# Designing a nanobody against a DUF2004 domain-containing protein

The target is a DUF2004 domain-containing protein from Rhodobacterales: MTDHNGKEAIARNEIKRVFGTPEGEDNVSLFVTHHLDELSSEEWREVCGAGTPSAQQILSSLALVSKWSSQDSEIIDIFDFSLPKNTTQYVISVAFDGDDISKITMES

The starting nanobody, numbered sequentially rather than by an antibody scheme: QVQLVESGGALVQPGGSLRLSCAASGFTFRRKLVRWYRQAPGKEREWVAGMIIAFGITSYEDSVKGRFTISRDDARNTVYLQMNSLKPEDTAVYYCNVFIGRHYWGQGTQVTVSS

Co-folded model of the target and the binder:
């Protein structure tokens, strides 16, 4: 049985896997490239320690900013990730169906 | 003002090749995710290929993989779609796209693959 800490790790792994692939085109890849445009070197240095970050540095900087139940139940099945320090209103939202990821979206 | 202009669409026989261009003005492609979409008559617009310019990472829809290639010319602020081994099912209007707070589209360029 996967608890929410295990689901967070699964979600982070899937986010990394879909980046730069067809599956991530409208979500993770879009999130990353949008913010490459929006943040200055100083902001990137604050967020992930590098003024010109690599893809890995950006993905590793993502913070879990909320988690909740899509069914208004005790079962947490939605995990929202974003850049730390309230840098953006956009999130990468990872939805579970049981122990498996069913959907990744970019939300605002 | 952000603008995208597609060109290079033509009538071509099956097995032929075309190179589409997407020229940008009002911004540079440098840090963008640039995408190619296509829309056949009576169908919804579908994603074909994308390039994360900052990292040189490309991705392709399965039916075009190995036949289509994205490239770029930074000096001309232009992205290309090289289309080889064209098939009748590739017939569509092709659009390039970027997201800069919202989606921007060009007017499209018609590709027709017919004998």
């Amino acid at each position: 049985m996967t608890d929410h800490n295990g689901k967070e790790a699964i979600a982070r792994n899937e986010i990394k896997r879909v980046f730069g692939t067809p599956e991530g085109e409208d979500n993770v890849s879009l999130f990353v490239t949008h913010h490459l445009d929006e943040l200055s070197s100083e902001e990137w240095r604050e967020v992930c320690g590098a003024g010109t970050p690599s893809a890995q540095q950006i993905l590793s900087s993502l913070a879990l900013v909320s988690k909740w139940s899509s069914q208004d139940s005790e079962i947490i099945d939605i995990f929202d990730f974003s850049l730390p320090k309230n840098t953006t209103q956009y999130v990468i939202s990872v939805a579970f169906d049981g122990d498996d990821i069913s959907k990744i979206t970019m939300e605002s | 003002q952000v603008q995208l202009v597609e060109s290079g669409g033509a009538l071509v026989q099956p097995g032929g090749s075309l190179r589409l261009s997407c020229a940008a003005s009002g911004f540079t492609f440098r840090r963008k995710l640039v995408r190619w979409y296509r829309q056949a008559p009576g169908k919804e617009r579908e994603w074909v290929a994308g390039m994360i310019i900052a990292f040189g990472i490309t991705s392709y829809e399965d039916s075009v993989k190995g036949r289509f290639t994205i490239s770029r010319d930074d000096a001309r602020n232009t992205v290309y779609l090289q289309m080889n081994s064209l098939k009748p099912e590739d017939t569509a209007v092709y659009y390039c796209n970027v997201f800069i707070g919202r989606h921007y589209w060009g007017q499209g360029t018609q590709v027709t693959v017919s004998s």

All structures and binding effects here are predicted by computer; none has been measured in a laboratory.

## CDR1 and CDR2

Does the binder mutation F55->M weaken or strengthen the grip on the target? It is predicted to weaken it. In the starting design, this CDR2 ring rests against target F19, L36, S54 and A55, and with methionine the complex cannot be placed reliably. A flexible chain probably fills this largely nonpolar site less well than a broad ring.

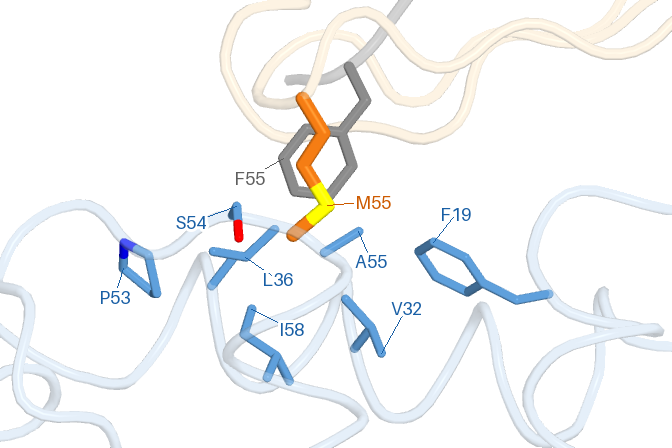
F55->M near target F19, L36, S54 and A55, with the old side chain gray, the new one orange and target residues blue. Each close-up shows one of several predicted models, with close polar atoms joined by dashes; only those that persist from model to model count as bonds in the text.

How does I52->T compare in affinity with the current lead, still the starting design? It falls far short in the prediction. Binder I52, in CDR2, touches target F19 and T33, whereas the variant has no dependable pose. Threonine keeps the branched shape but is smaller and more polar, which likely makes it a poor partner for the target's ring.

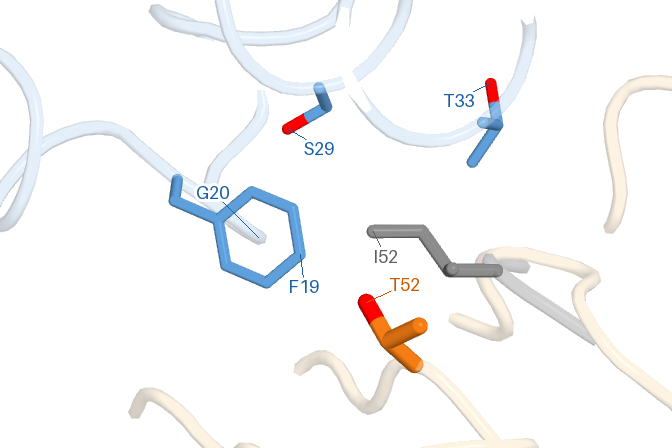
I52->T beside target F19 and T33.

Does R35->S make the binder stick better? No, predicted binding gets worse. This CDR1 arginine forms salt bridges with target E25 and D26. Serine has neither the charge nor the length to replace them, a plausible reason why the variant's position on the target is uncertain.

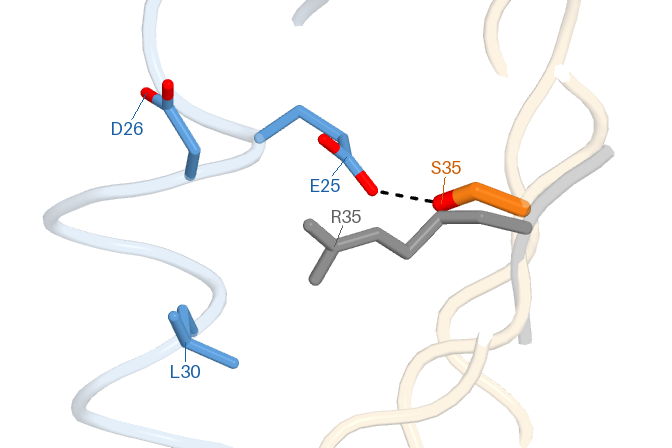
R35->S with target E25, D26 and L30.

Does I57->A leave binding better or worse than in the current lead? Worse, according to the model. Binder I57, in CDR2, lies against target G20, and no trustworthy complex emerges with alanine. Glycine leaves the target's backbone exposed, and a lone methyl group may be too short to cover it.

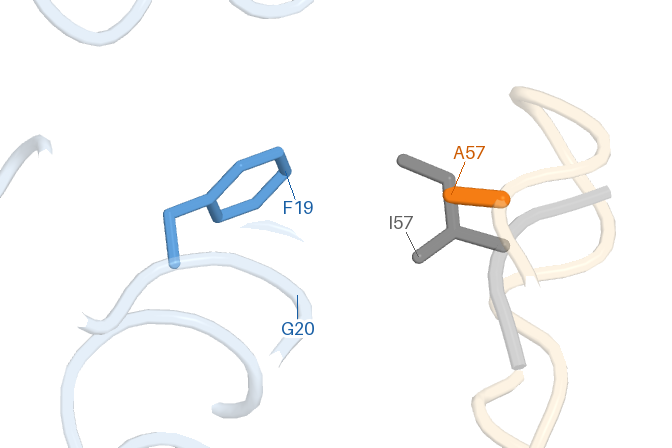
I57->A next to target F19 and G20.

Could F55->Y weaken the interaction? Yes, it is predicted to. Tyrosine keeps the ring that meets target F19, L36, S54 and A55, yet the binding arrangement becomes doubtful. The only addition is a hydroxyl, which may end up partly buried without a hydrogen-bond partner.

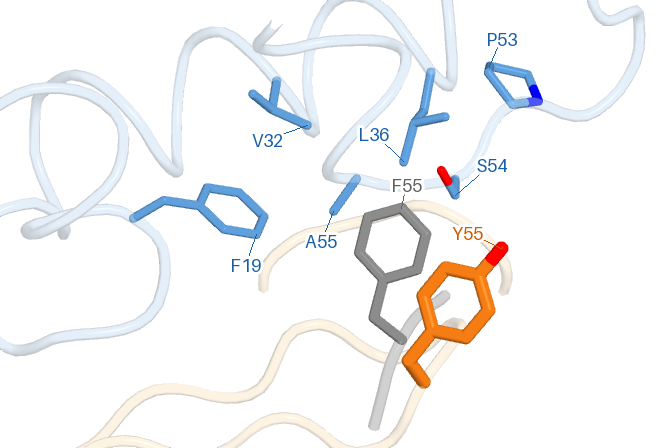
F55->Y laid onto the earlier design's pose, among target F19, V32, L36 and A55.

Is L33->R enhancing, neutral or detrimental for affinity? Strongly detrimental, as computed. Binder L33, in CDR1, sits against S29, L30 and T33 on a target helix, and the arginine variant finds no convincing fit. Although acidic residues lie nearby, this spot is uncharged, and burying a charge here is probably costly.

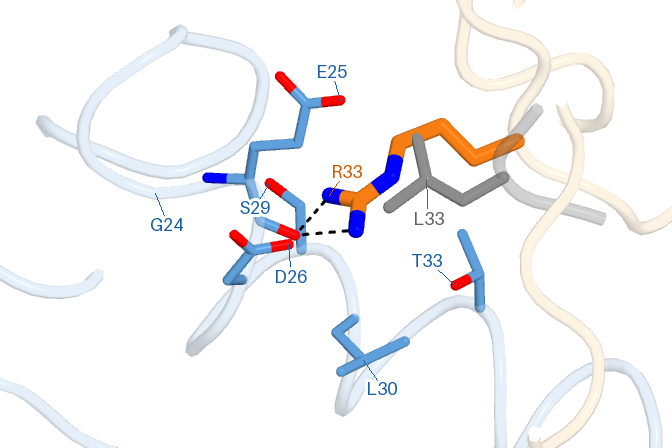
L33->R with target E25, D26, S29, L30 and T33.

Does I57->L weaken or strengthen the grip? The prediction is that it weakens it. Leucine matches isoleucine in size and greasiness, but the contact with target G20 can no longer be established because the whole pose is uncertain. Taken with the alanine result, this suggests that the site depends on shape, perhaps on isoleucine's branch close to the backbone.

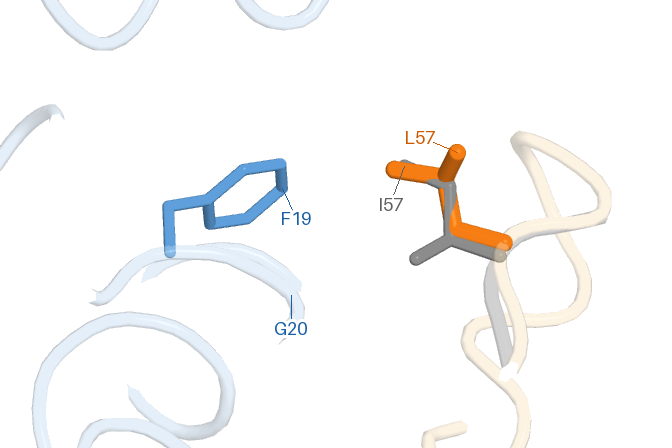
I57->L next to target F19 and G20.

## The nonpolar patches around target L30 and L36

How does H103->F compare with the current lead? It outperforms it by a wide predicted margin. Binder H103, in CDR3, has no lasting contact with the target, while phenylalanine reaches target L30. Binder L33 and F99 already meet that leucine, so the new ring probably extends a hydrophobic cluster. H103->F is carried forward.

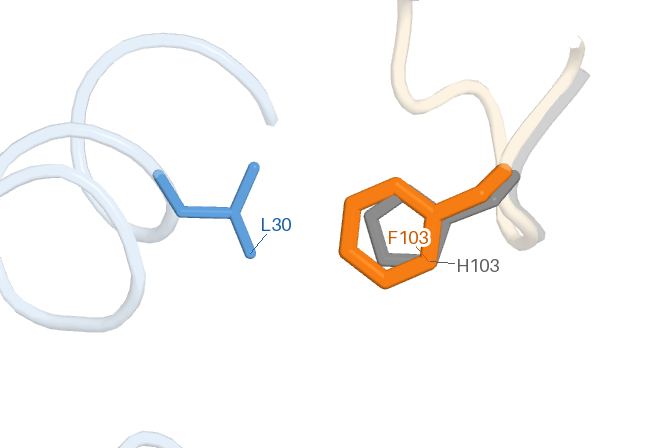
H103->F beside target L30.

Does F55->W make the binder stick better? Yes, it improves modelled binding. Tryptophan keeps the contacts with target F19, L36, S54 and A55 and also reaches V32. Read alongside methionine and tyrosine, this suggests a site that rewards a broad aromatic surface without a projecting hydroxyl. F55->W joins H103->F in the current lead.

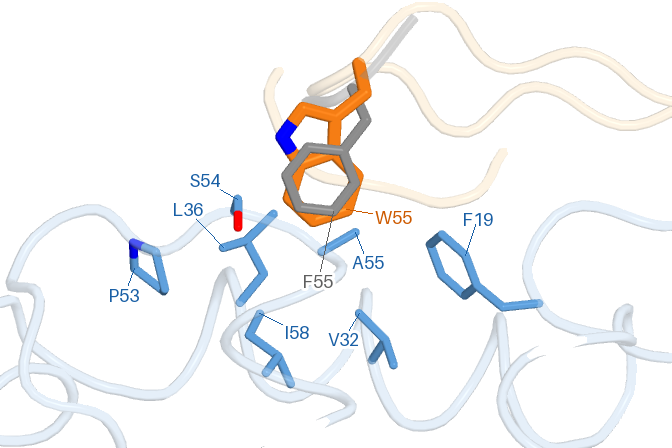
F55->W among target F19, V32, L36, S54 and A55.

## The acidic patch and the neighbourhood of target H34

Does R35->M leave binding better or worse? Much worse, in the prediction. In the current lead, binder R35 hydrogen-bonds to the backbone of target E25 and forms a salt bridge with D26. Methionine offers length but can make neither interaction, and the model cannot settle on a complex. As with serine, the missing charged tip is the likely problem.

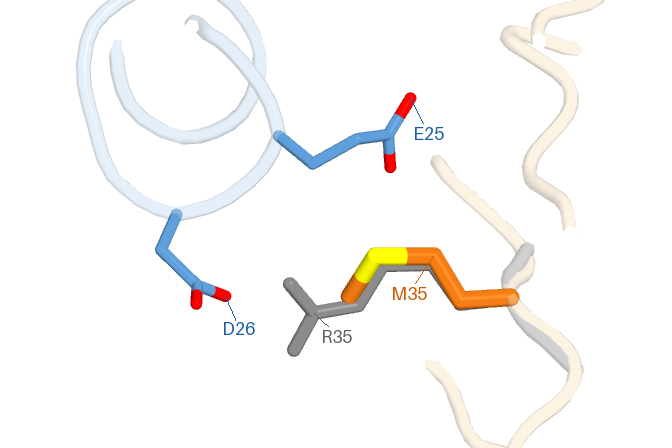
R35->M laid onto the earlier design's pose, near target E25 and D26.

Could R31->I + R35->H weaken the interaction? Yes, the pair is predicted to weaken it greatly. Binder R31, in CDR1, leans on target L36 and D37, and R35 holds E25 and D26; with both replaced, the pose is unreliable. Histidine is short and mostly neutral, so it may repeat the earlier losses at position 35, but neither mutation is tested alone.

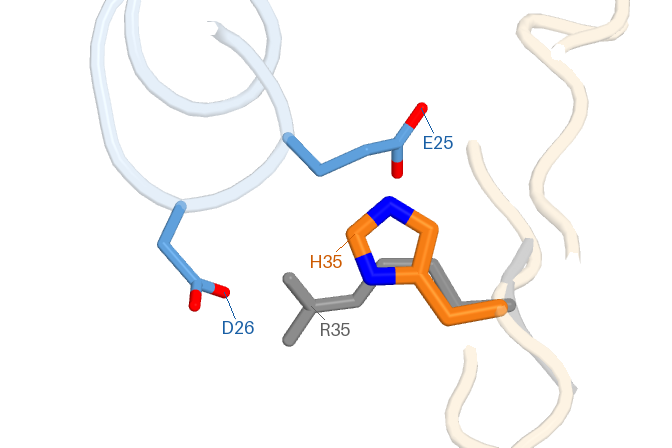
R35->H laid onto the earlier design's pose, near target E25 and D26.

Is R35->E + F99->L enhancing, neutral or detrimental? It is computed to be highly detrimental. Glutamate would bring a negative charge up to target E25 and D26, while leucine removes the CDR3 ring that touches target L30 and H34. No credible complex results. Charge repulsion is a likely contributor, though the share of each mutation is unknown.

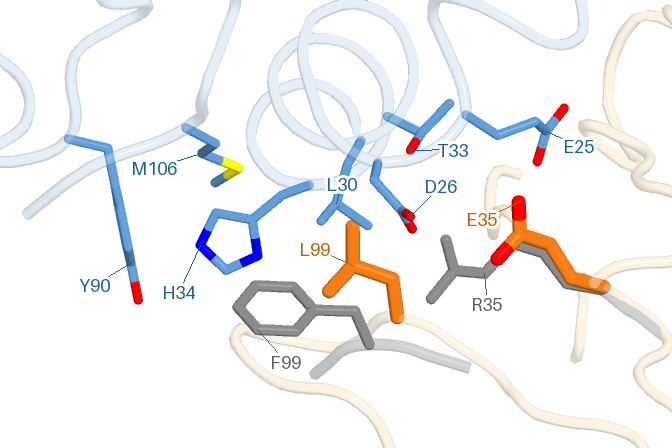
F99->L and R35->E laid onto the earlier design's pose, with target E25, D26, L30 and H34.

Does F99->W weaken or strengthen the grip? Neither; the predicted grip is essentially unchanged. Tryptophan keeps the contacts with target L30 and H34 and adds a hydrogen bond to H34. Elsewhere, binder K32 gains contact with target D37, and binder R35 with target E25. The larger ring seems to fit, but the contacts do not explain why these additions bring no gain. F99 stays.

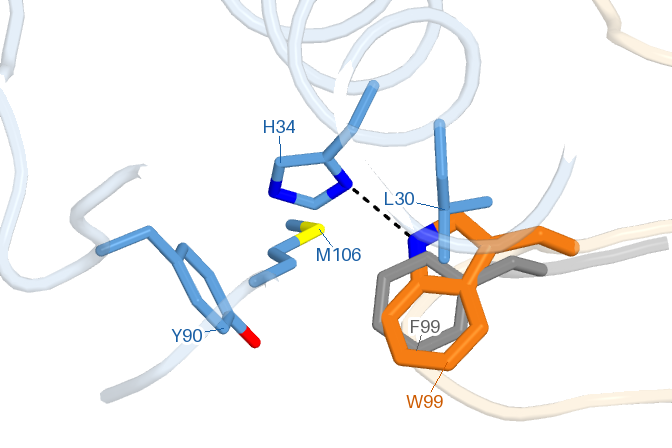
F99->W with target L30, H34, Y90 and M106.

## Across the interface, from target P22 to E38

How does S59->Y compare with the current lead? It matches it closely in predicted affinity. In CDR2, serine touches target T21 and P22 and hydrogen-bonds to E25. Tyrosine spreads across G20, T21, P22 and E25 but gives up that bond. Binder R35 trades its E25 backbone bond and D26 salt bridge for a salt bridge with E25, and framework residue W47 loses its hydrogen bond to E25. Added surface may simply offset the disturbed polar network, and S59 stays.

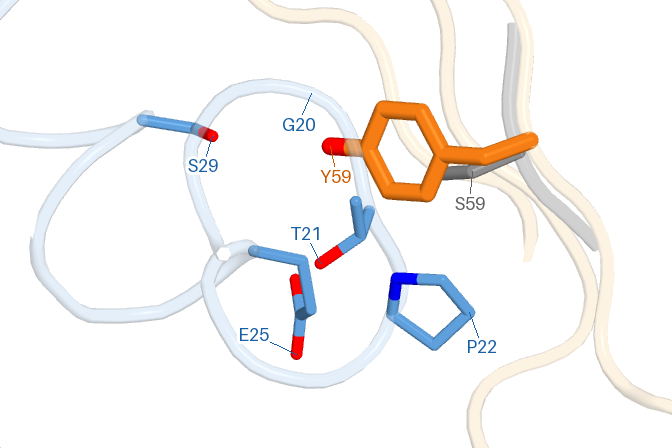
S59->Y with target G20, T21, P22 and E25.

Does R31->Y make the binder stick better? No, modelled binding stays roughly where it was. Tyrosine lies against target L36 and D37 just as arginine does. A positive charge therefore seems dispensable here, provided a sizeable side chain covers the same surface. The current lead keeps R31.

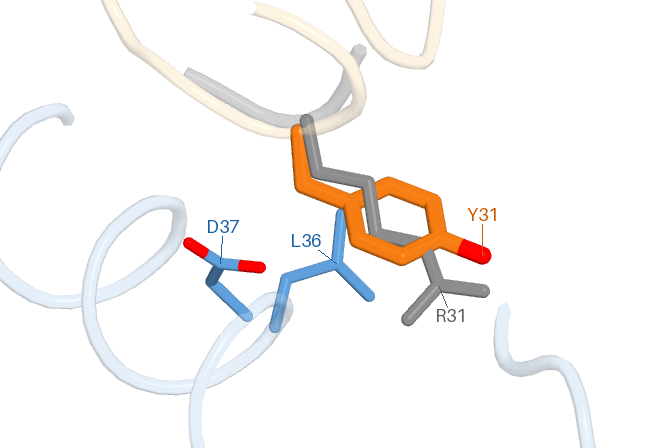
R31->Y beside target L36 and D37.

Does R35->K + G50->D leave binding better or worse? Far worse, by prediction. Lysine keeps the charge facing target E25 and D26 but lacks arginine's forked hydrogen-bonding tip. Binder G50, in CDR2, only grazes target E25, and aspartate would add bulk and a like charge there. Either could explain the lack of a well-defined pose, so this trial does not show whether lysine alone is tolerated.

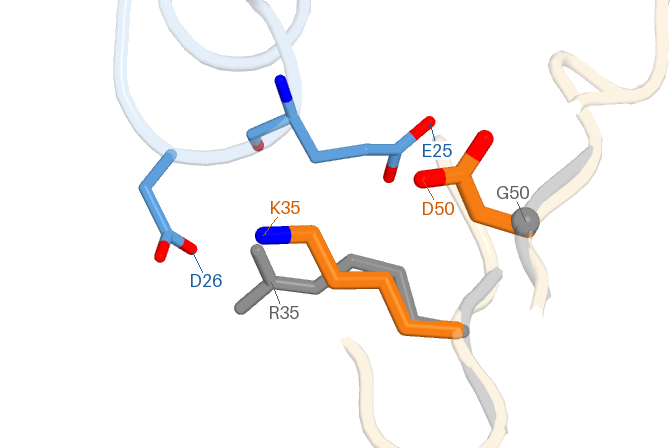
R35->K and G50->D laid onto the earlier design's pose, near target E25 and D26.

Could A54->L + G101->Y weaken the interaction? Unlikely; the pair is predicted to strengthen it. Binder A54, in CDR2, hardly reaches target L36, whereas leucine makes proper contact. In CDR3, G101 only brushes target H34 and Y90, while tyrosine rests against H34 and E38 and hydrogen-bonds to E38. Binder R35 also gains a salt bridge with target E25. Both mutations appear to fill unused space, and neither can be credited alone. Both are carried forward.

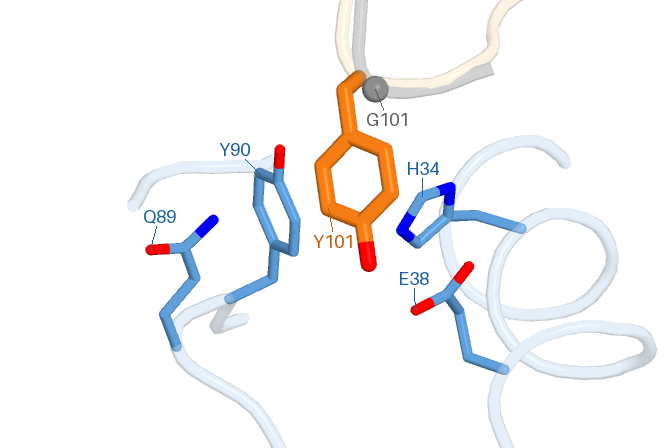
G101->Y with target H34, E38, Q89 and Y90.

Is F99->K enhancing, neutral or detrimental? Severely detrimental in the model. The ring that meets target L30 and H34 gives way to a flexible, charged chain, and the binder's placement becomes uncertain. Since tryptophan is tolerated, the site probably needs a broad, uncharged surface against the target's leucine.

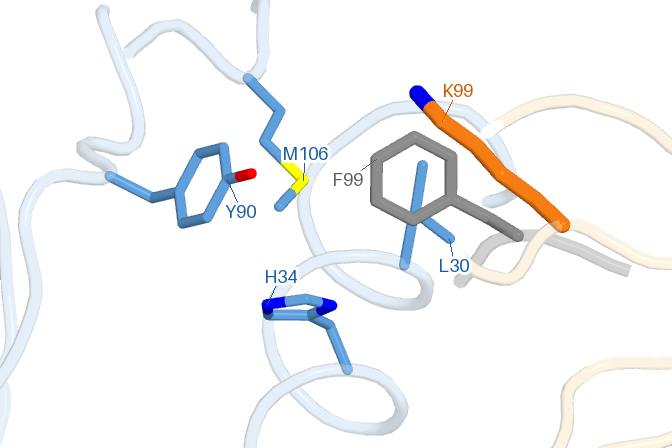
F99->K with target L30, H34, Y90 and M106.

Does L33->F weaken or strengthen the grip? Neither; it is expected to stay about the same. Leucine and phenylalanine both touch target E25, S29, L30 and T33. Binder Y37 gains a hydrogen bond to target E25, while W47 loses its own and R35 loses the salt bridge with target D26. The position seems to accept a ring, unlike arginine's charge, with the nearby rearrangement bringing no net benefit. L33 stays.

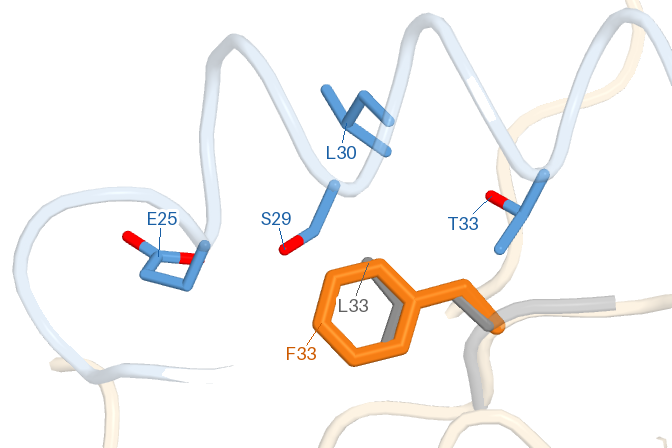
L33->F against target E25, S29, L30 and T33.

## The whole interface

The best design overall carries A54->L + F55->W + G101->Y + H103->F. It is predicted to bind far better than the starting nanobody, and its interface is modelled with confidence.

Its sequence is: QVQLVESGGALVQPGGSLRLSCAASGFTFRRKLVRWYRQAPGKEREWVAGMIILWGITSYEDSVKGRFTISRDDARNTVYLQMNSLKPEDTAVYYCNVFIYRFYWGQGTQVTVSS

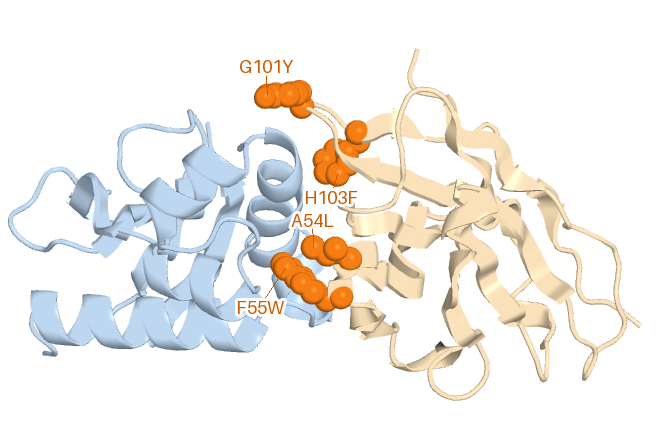
The final complex, with the target pale blue, the binder pale orange and the side chains that differ from the start as orange spheres.

The predictions favor generous hydrophobic cover for two areas of the target. Around target L30 and H34, that means phenylalanine at binder position 103, phenylalanine or tryptophan at 99, and leucine or phenylalanine at 33. Around target F19, V32 and L36, it means tryptophan at binder position 55, with isoleucine at 52 and at 57, the latter lying over target G20. Leucine at 54 and tyrosine at 101, favored as a pair, extend the contact at target L36 and E38.

For the acidic target residues E25 and D26, the predictions favor arginine at binder position 35, since every variant that replaces it fares worse. Binder W47 and S59 add hydrogen bonds to target E25, and binder R31 and K32 form salt bridges with target D37. W47 and K32 are never varied, while positions 31 and 59 each accept tyrosine without a predicted gain.

The predictions argue against positive charge at binder positions 33 and 99, threonine at 52, methionine or tyrosine at 55, and alanine or leucine at 57. Variants that add negative charge near target E25 and D26 also fare badly, though each of them loses R35 as well.